# Shaping a minibinder against a Streptomyces NUDIX hydrolase

Target, a NUDIX hydrolase from Streptomyces: MSPALQRPVVCILAVRPHGAEGAKVLLQQRTKAKDDTPYNGYLELPQGKVNRNESLTQAAHRELAEETGLTIRRFLVGGEQTYRSVAETSVLATSQPFVCVSDPLQNHIGLCVVVEVSGNLLVTKEASGHRWYSPGELEAVIAMNRLFPLNVPMVRRFLDTSPETEDTWRS

Starting binder, 79 residues: SLRLYDLSPEQQERLLRLARRVARRIVRRHPRYFSDRMIRVMVSRAESFFAFARSEGSTDVAEIEAALEEVLERYLRRR

Predicted starting complex, target first:
């Protein structure tokens, strides 16, 4: 039996300005329709698998649009430069994600990007309960064990760095 | 989903007292590490934390205050 591979998942930390606390972050509610019973109703970042034939940032654009209807305006962290091979049969894309979180028990490898967005939220079949959360609300969500586990280190890192990098997130 | 300004005046005052108590403890321990900006961030986050925890239903106020103190103390240890 071949060992199962970790599933690469792009996790999208979408931010927008919010007063003295720093930037708000978009979360959505995990739906009841999946076989994800322990985490049904938990909050999560917009996220999804990185498919064959797409880069990390292409997956981020697609997943955000599919789940929220929003458009990535720019990458604050995790943007890419693309390099082409001379043979044109290979396209190389590089990214430096905000954080990479492995969950070997669940076989996920989460690659977090931080983005600024535009557009209006849409109600979609794939995700619901979209809401912008302030940093203090995010602290409560984590403390009350309401955030999907893969996303906890990503949001924790954001919260821990935002007082020191407030201008980066507020622009 | 309640916002901070939806708190009763009593709840707001309790939250402000908690935030001030934590801030004073931090100032006494580390008088040269506190920026006014950091204190404002901590107070604003404490206000939003309390409002959200109350709106999500029914945790004892004392437990919310204890969890908030731990969160605020973590920011001190981070520095």
């Amino acid at each position: 039996m071949s060992p199962a591979l970790q599933r690469p998942v792009v996790c999208i930390l979408a931010v927008r300005p919010h007063g003295a606390e720093g930037a708000k972050v978009l979360l959505q509610q995990r739906t009841k329709a999946k076989d994800d019973t322990p985490y049904n109703g938990y909050l999560e970042l917009p996220q999804g698998k990185v498919n064959r034939n797409e880069s990390l940032t292409q997956a981020a654009h697609r997943e955000l649009a599919e789940e929220t209807g929003l458009t990535i305006r720019r990458f604050l962290v995790g943007g890419e430069q693309t390099y082409r091979s001379v043979a044109e049969t290979s396209v190389l894309a590089t990214s430096q994600p905000f954080v990479c979180v492995s969950d070997p028990l669940q076989n996920h490898i989460g690659l977090c990007v931080v983005v600024e967005v535009s557009g209006n939220l849409l109600v979609t079949k794939e995700a619901s309960g979209h809401r912008w959360y302030s940093p203090g609300e995010l602290e409560a969500v984590i403390a009350m064990n309401r955030l999907f586990p893969l996303n906890v280190p990503m949001v924790r890192r954001f919260l821990d760095t935002s007082p020191e990098t407030e201008d980066t997130w507020r622009s | 989903s309640l916002r901070l300004y939806d708190l009763s005046p009593e709840q707001q005052e309790r939250l402000l007292r908690l935030a001030r108590r934590v801030a004073r403890r931090i100032v006494r321990r580390h008088p040269r590490y506190f920026s006014d900006r950091m204190i404002r961030v901590m107070v604003s986050r404490a206000e939003s934390f309390f409002a959200f925890a109350r709106s999500e239903g029914s945790t004892d106020v004392a437990e919310i205050e204890a969890a908030l103190e731990e969160v605020l103390e973590r920011y001190l240890r981070r520095r």

The binder's second helix lies against a largely nonpolar target patch formed by Y133, A140, V141, A143 and M144. Its third helix and tail meet a more acidic stretch, including target E139, D160 and E164.

All structures and binding changes here come from a computational model, not from measurement. Each candidate makes substitutions in the incumbent, the best binder so far.

## The central helix and its surroundings

Binder F49 rests against target E139, A140 and A143. What's the verdict on F49E?

Unfavourable, with weaker predicted binding. The model cannot place this candidate reliably, but a carboxylate would plausibly lose the ring's packing and repel target E139.

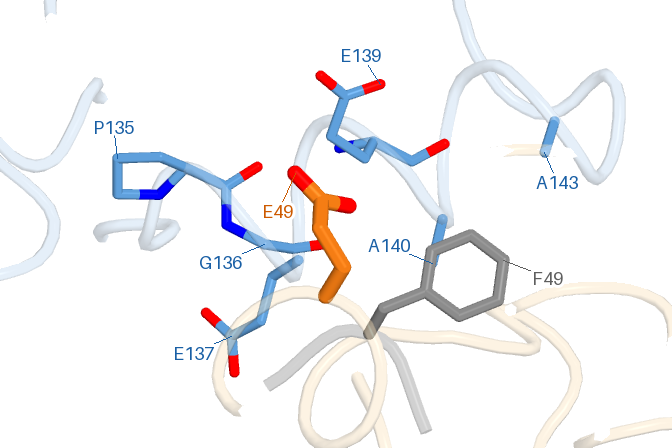
F49E is laid onto the incumbent's pose near target E139, A140 and A143, with the old side chain gray, the new one orange and target residues blue. Throughout, dashed lines are the polar contacts of just the one model drawn; the text goes by what most predictions agree on, which may be fewer bonds.

Binder M38 touches target P163, S48 hydrogen-bonds to target E21, V71 meets target E139, and R78 forms a salt bridge with target D160. Would M38I+S48T+V71Y+R78Y lose grip?

Yes, its predicted grip loosens. No dependable pose emerges. Losing the salt bridge may matter, but no single substitution can be blamed.

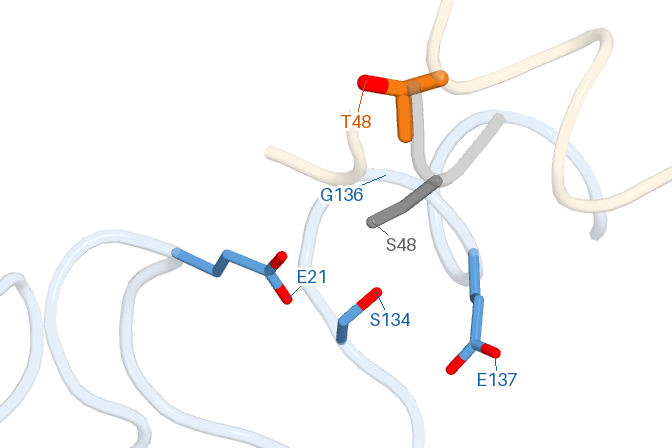
S48T is shown beside target E21, S134, G136 and E137.

Binder S1 has no lasting contact with the target. True or false: S1A boosts affinity.

False; predicted affinity stays about level, and the starting design remains the incumbent. Alanine finds no steady partner either. Elsewhere, binder R37 loses its salt bridge to target E166, apparently at little cost.

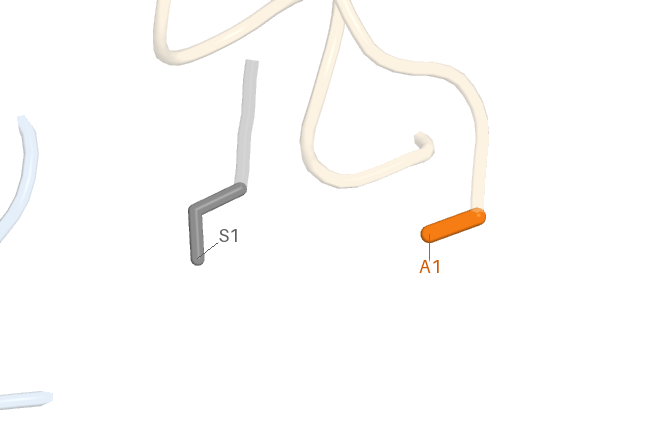
S1A is shown with the old binder laid onto the new pose and no target residue close enough to draw.

Binder E56 leans on target M144 and pairs with target R146. In which direction does E56D push binding?

Hardly anywhere in the model, so E56 stays. The shorter aspartate keeps the salt bridge but gives up M144, and binder R37, M38 and R45 also shed contacts. Charge may matter more than reach here.

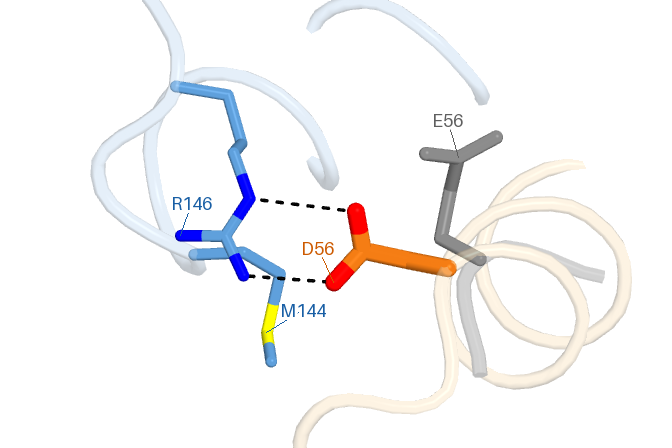
E56D is shown with target M144 and R146.

F49L puts leucine in place of the ring lying over target E139, A140 and A143. Does this candidate bind more or less avidly than the incumbent?

Less avidly, the model predicts. Its placement is uncertain, but the result suggests that being nonpolar is not enough here.

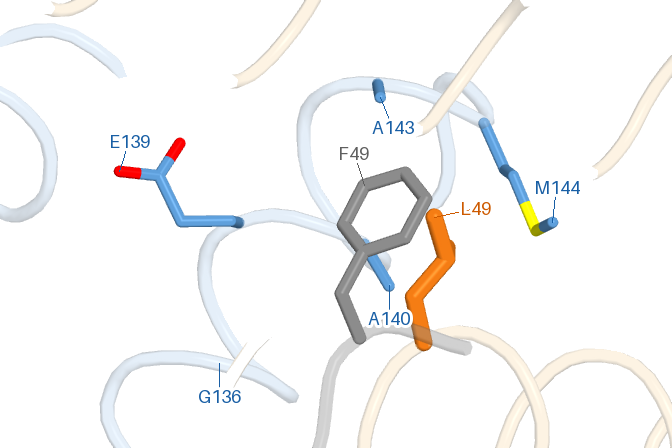
F49L is shown among target G136, E139, A140, A143 and M144.

Binder V41 and S44 only graze the target around its E21. Binder S48 hydrogen-bonds to that glutamate, and R78 pairs with target D160. How would you describe the impact of V41I+S44R+S48D+R78H?

Positive, by prediction, and this candidate becomes the incumbent. I41 settles against target P163, R44 hydrogen-bonds to the backbone of target A20, and D48 to target S134. H78 touches target D160 without the salt bridge, while binder F52 gains target M144. The added packing and new hydrogen bonds may outweigh the losses, though the credit cannot be divided.

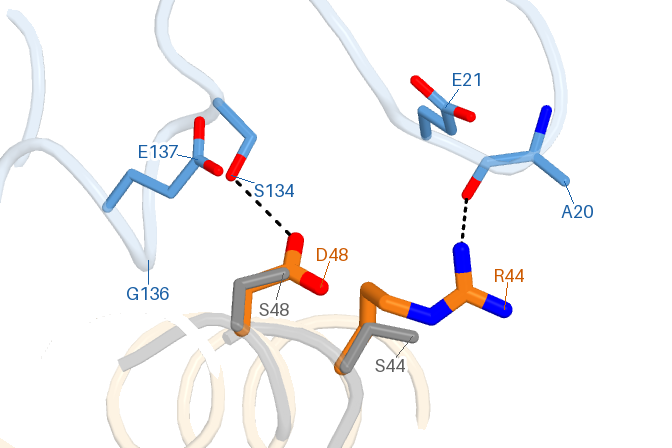
S48D and S44R are shown with target A20, E21, S134, G136 and E137.

## The aromatic side chains

Binder F49 and F52 cover the patch around target A140, Y75 hydrogen-bonds to target E139, and H78 touches target D160. What's the verdict on F49D+F52L+Y75I+H78E?

Strongly unfavourable, with much weaker predicted binding and no trustworthy pose. Removing aromatic surface while adding acids near target E139 and D160 is a likely cause.

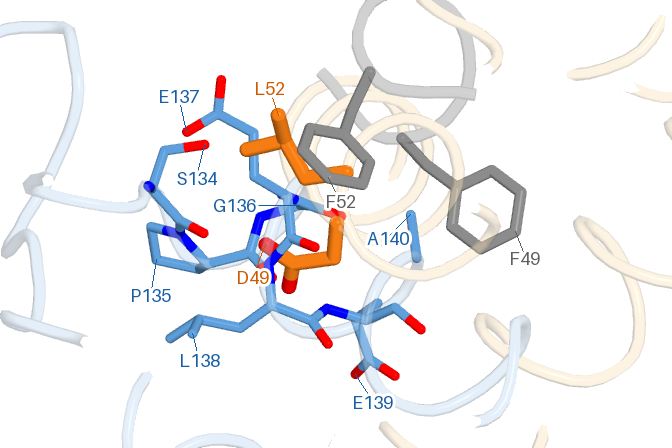
F52L and F49D are laid onto the incumbent's pose beside target S134 through A140.

Binder R45 hydrogen-bonds to target S162 and the backbone of target L159. Binder F49 and Y75 meet target E139, and H78 meets target D160. Would R45K+F49Y+Y75F+H78Y lose grip?

Yes, its computed grip loosens greatly, and its position is unresolved. Modest chemical changes may add up: lysine, for example, offers fewer ways to hydrogen-bond than arginine.

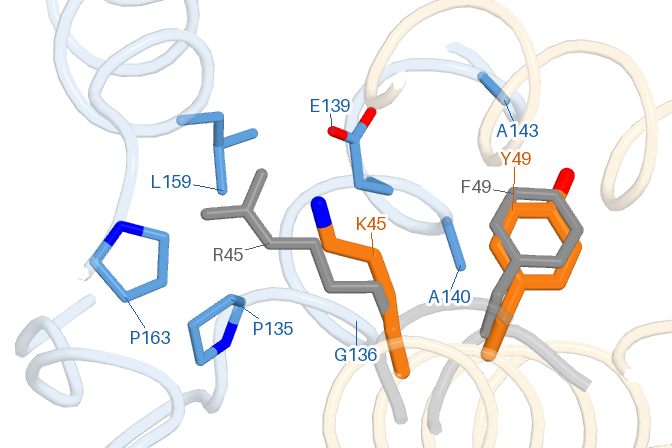
R45K and F49Y are shown near target G136, E139, A140, L159 and P163.

Binder Y75 donates a hydrogen bond to target E139. True or false: Y75F alone boosts affinity.

False; modelled affinity is about level, and Y75 is retained. Phenylalanine loses the bond and only brushes target S162 and E164, so the hydroxyl seems dispensable in this pose.

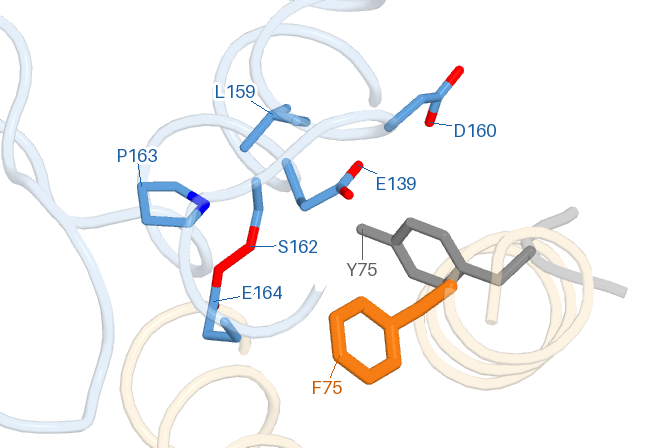
Y75F is shown near target E139, S162 and E164.

F49A trims to a methyl the side chain covering target E139, A140 and A143. In which direction does it push binding?

Downward, in the prediction. The model settles on no clear arrangement, but alanine probably leaves the patch uncovered.

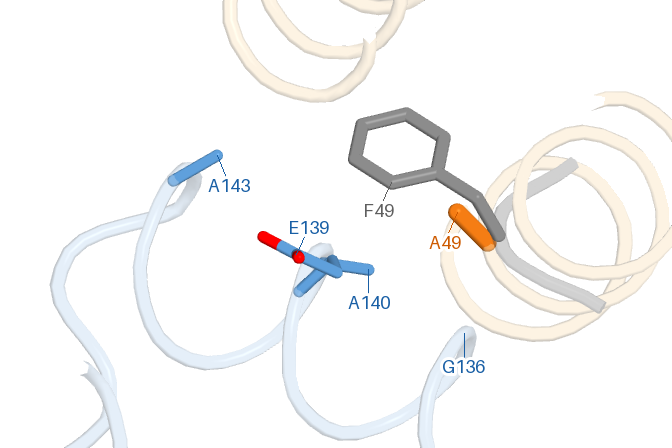
F49A is shown with target G136, E139, A140 and A143.

Binder D48 hydrogen-bonds to target S134, and F52 sits among target Y133, A140, V141 and M144. Binder R74 and R79 form salt bridges with target D160 and E164, respectively. Does D48Q+F52R+R74I+R79I bind more or less avidly than the incumbent?

Far less avidly, by prediction, with no reliable geometry to inspect. Putting a charge on the nonpolar patch and removing those salt bridges could both contribute.

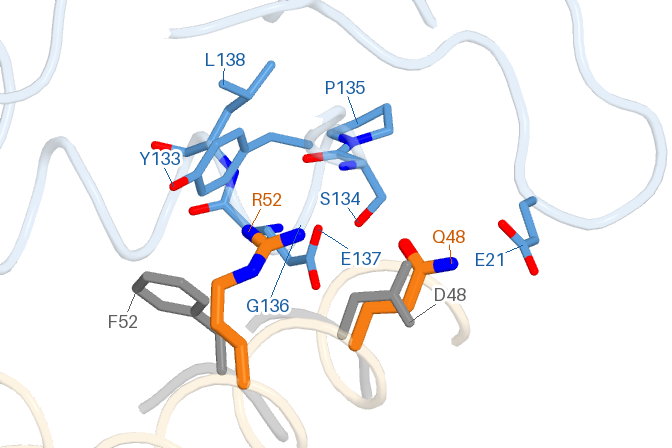
F52R and D48Q are laid onto the incumbent's pose near target E21, Y133, S134 and E137.

F49Y alone adds a hydroxyl to the ring facing target E139, A140 and A143. How would you describe its impact?

Negative, the model expects, and the contacts cannot be read with confidence. Since glutamate, leucine and alanine also fall short, the site seems to favor a flat, nonpolar ring with nothing added.

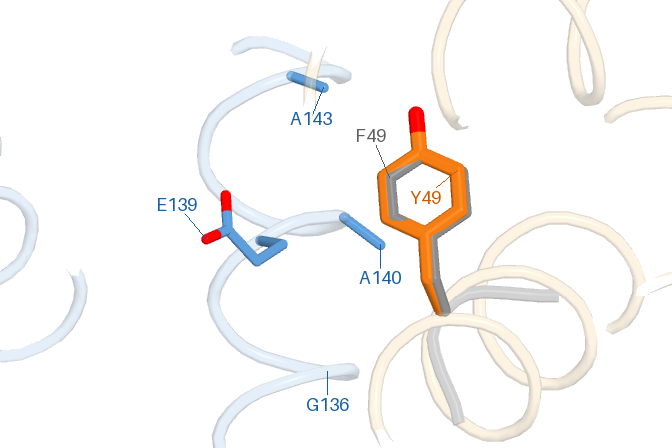
F49Y is shown with target G136, E139, A140 and A143.

## The third helix and the neighbouring rings

Binder V71 lies against target E139. What's the verdict on V71A?

Strongly favourable: predicted binding improves greatly, making this the incumbent. A71 still touches target E139, but the pose shifts. Binder A53 reaches target M144, while binder I41 touches target E164 and Y75 hydrogen-bonds to it. Binder R45 lets go of target P135, S162 and P163. The smaller side chain plausibly lets the helices seat better.

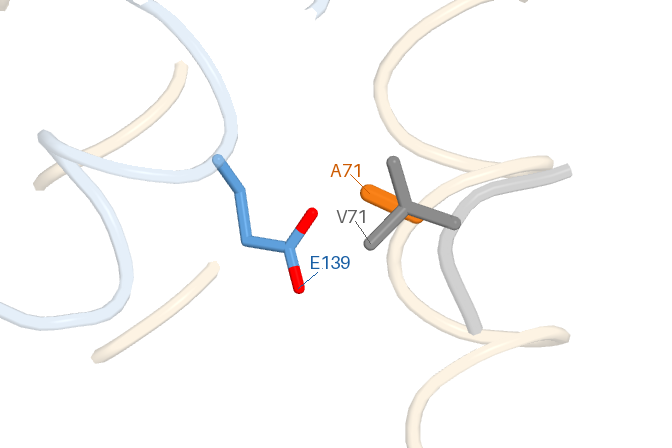
V71A is shown beside target E139.

Binder F50 has no persistent partner on the target. Would F50Y lose grip?

Yes, its predicted grip loosens sharply. Y50 makes no steady contact either, yet binder I41 and Y75 both lose target E164. The hydroxyl might disturb the binder's own packing, but the contacts do not establish the cause.

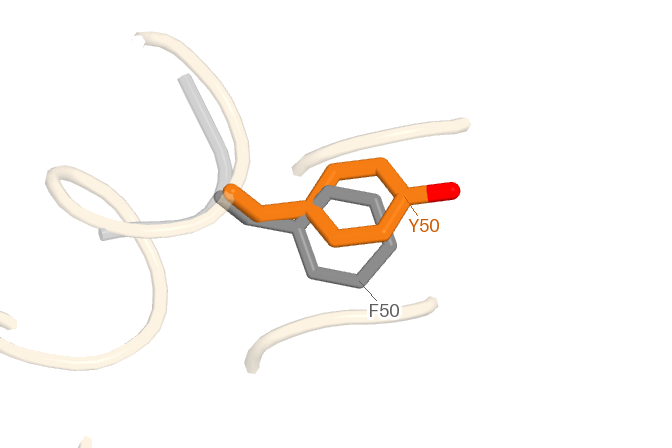
F50Y is shown with no target residue near enough to draw.

Binder R37 skims target A20, E164 and T165, F49 and F52 share target A140, and R74 pairs with target D160. True or false: R37N+F49I+F52Y+R74T boosts affinity.

False; computed affinity falls steeply, and no convincing pose is found. Replacing F49 is a suspect, given the earlier results, but its share is not isolated.

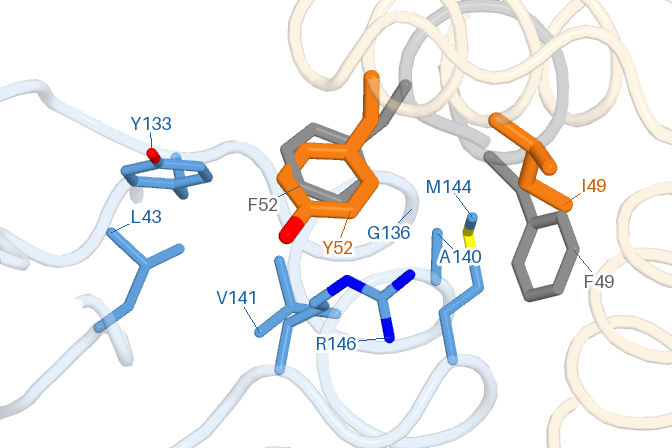
F52Y and F49I are shown near target Y133, A140, V141 and M144.

Binder R74 bridges to target D160 while lying against the like-charged target R156. In which direction does R74K push binding?

Far downward, in the model. K74 holds no steady contact and the pose shifts, separating binder A53 from target M144 and breaking the bond from binder Y75 to target E164. Charge alone seems insufficient; arginine's longer reach and flat guanidinium may let it engage both target neighbours.

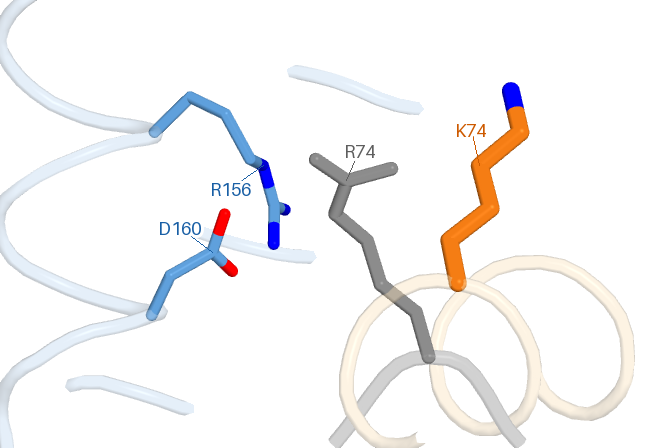
R74K is shown with target R156 and D160.

## The whole interface

The best design carries V41I+S44R+S48D+V71A+R78H and is predicted to bind far better than the start: SLRLYDLSPEQQERLLRLARRVARRIVRRHPRYFSDRMIRIMVRRAEDFFAFARSEGSTDVAEIEAALEEALERYLRHR

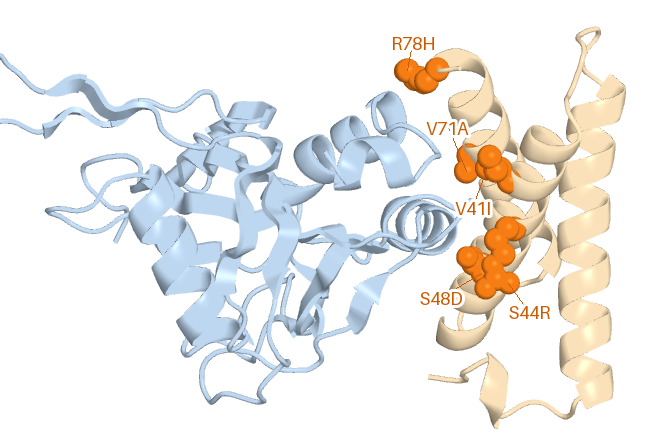
The final complex is shown with the target pale blue, the binder pale orange and side chains that differ from the start as orange spheres.

The predictions favor phenylalanines at binder positions 49 and 52, over the nonpolar patch around target A140. The evidence is firmest for F49, since F52 changes only alongside other residues. They also favor a small alanine at 71 against target E139, and arginine at 74 beside target R156 and D160.

Around this centre, either acid at binder position 56 serves target R146. Binder I41, R44, D48 and H78 are favored as a group, and binder I41, Y75 and R79 gather on target E164 in the final pose.

The predictions argue against replacing F49 and, less directly, against charging the nonpolar patch or adding acids beside target E139 and D160. Even conservative substitutions need care: F49Y, F50Y and R74K each weaken predicted binding, although F50 makes no steady contact with the target.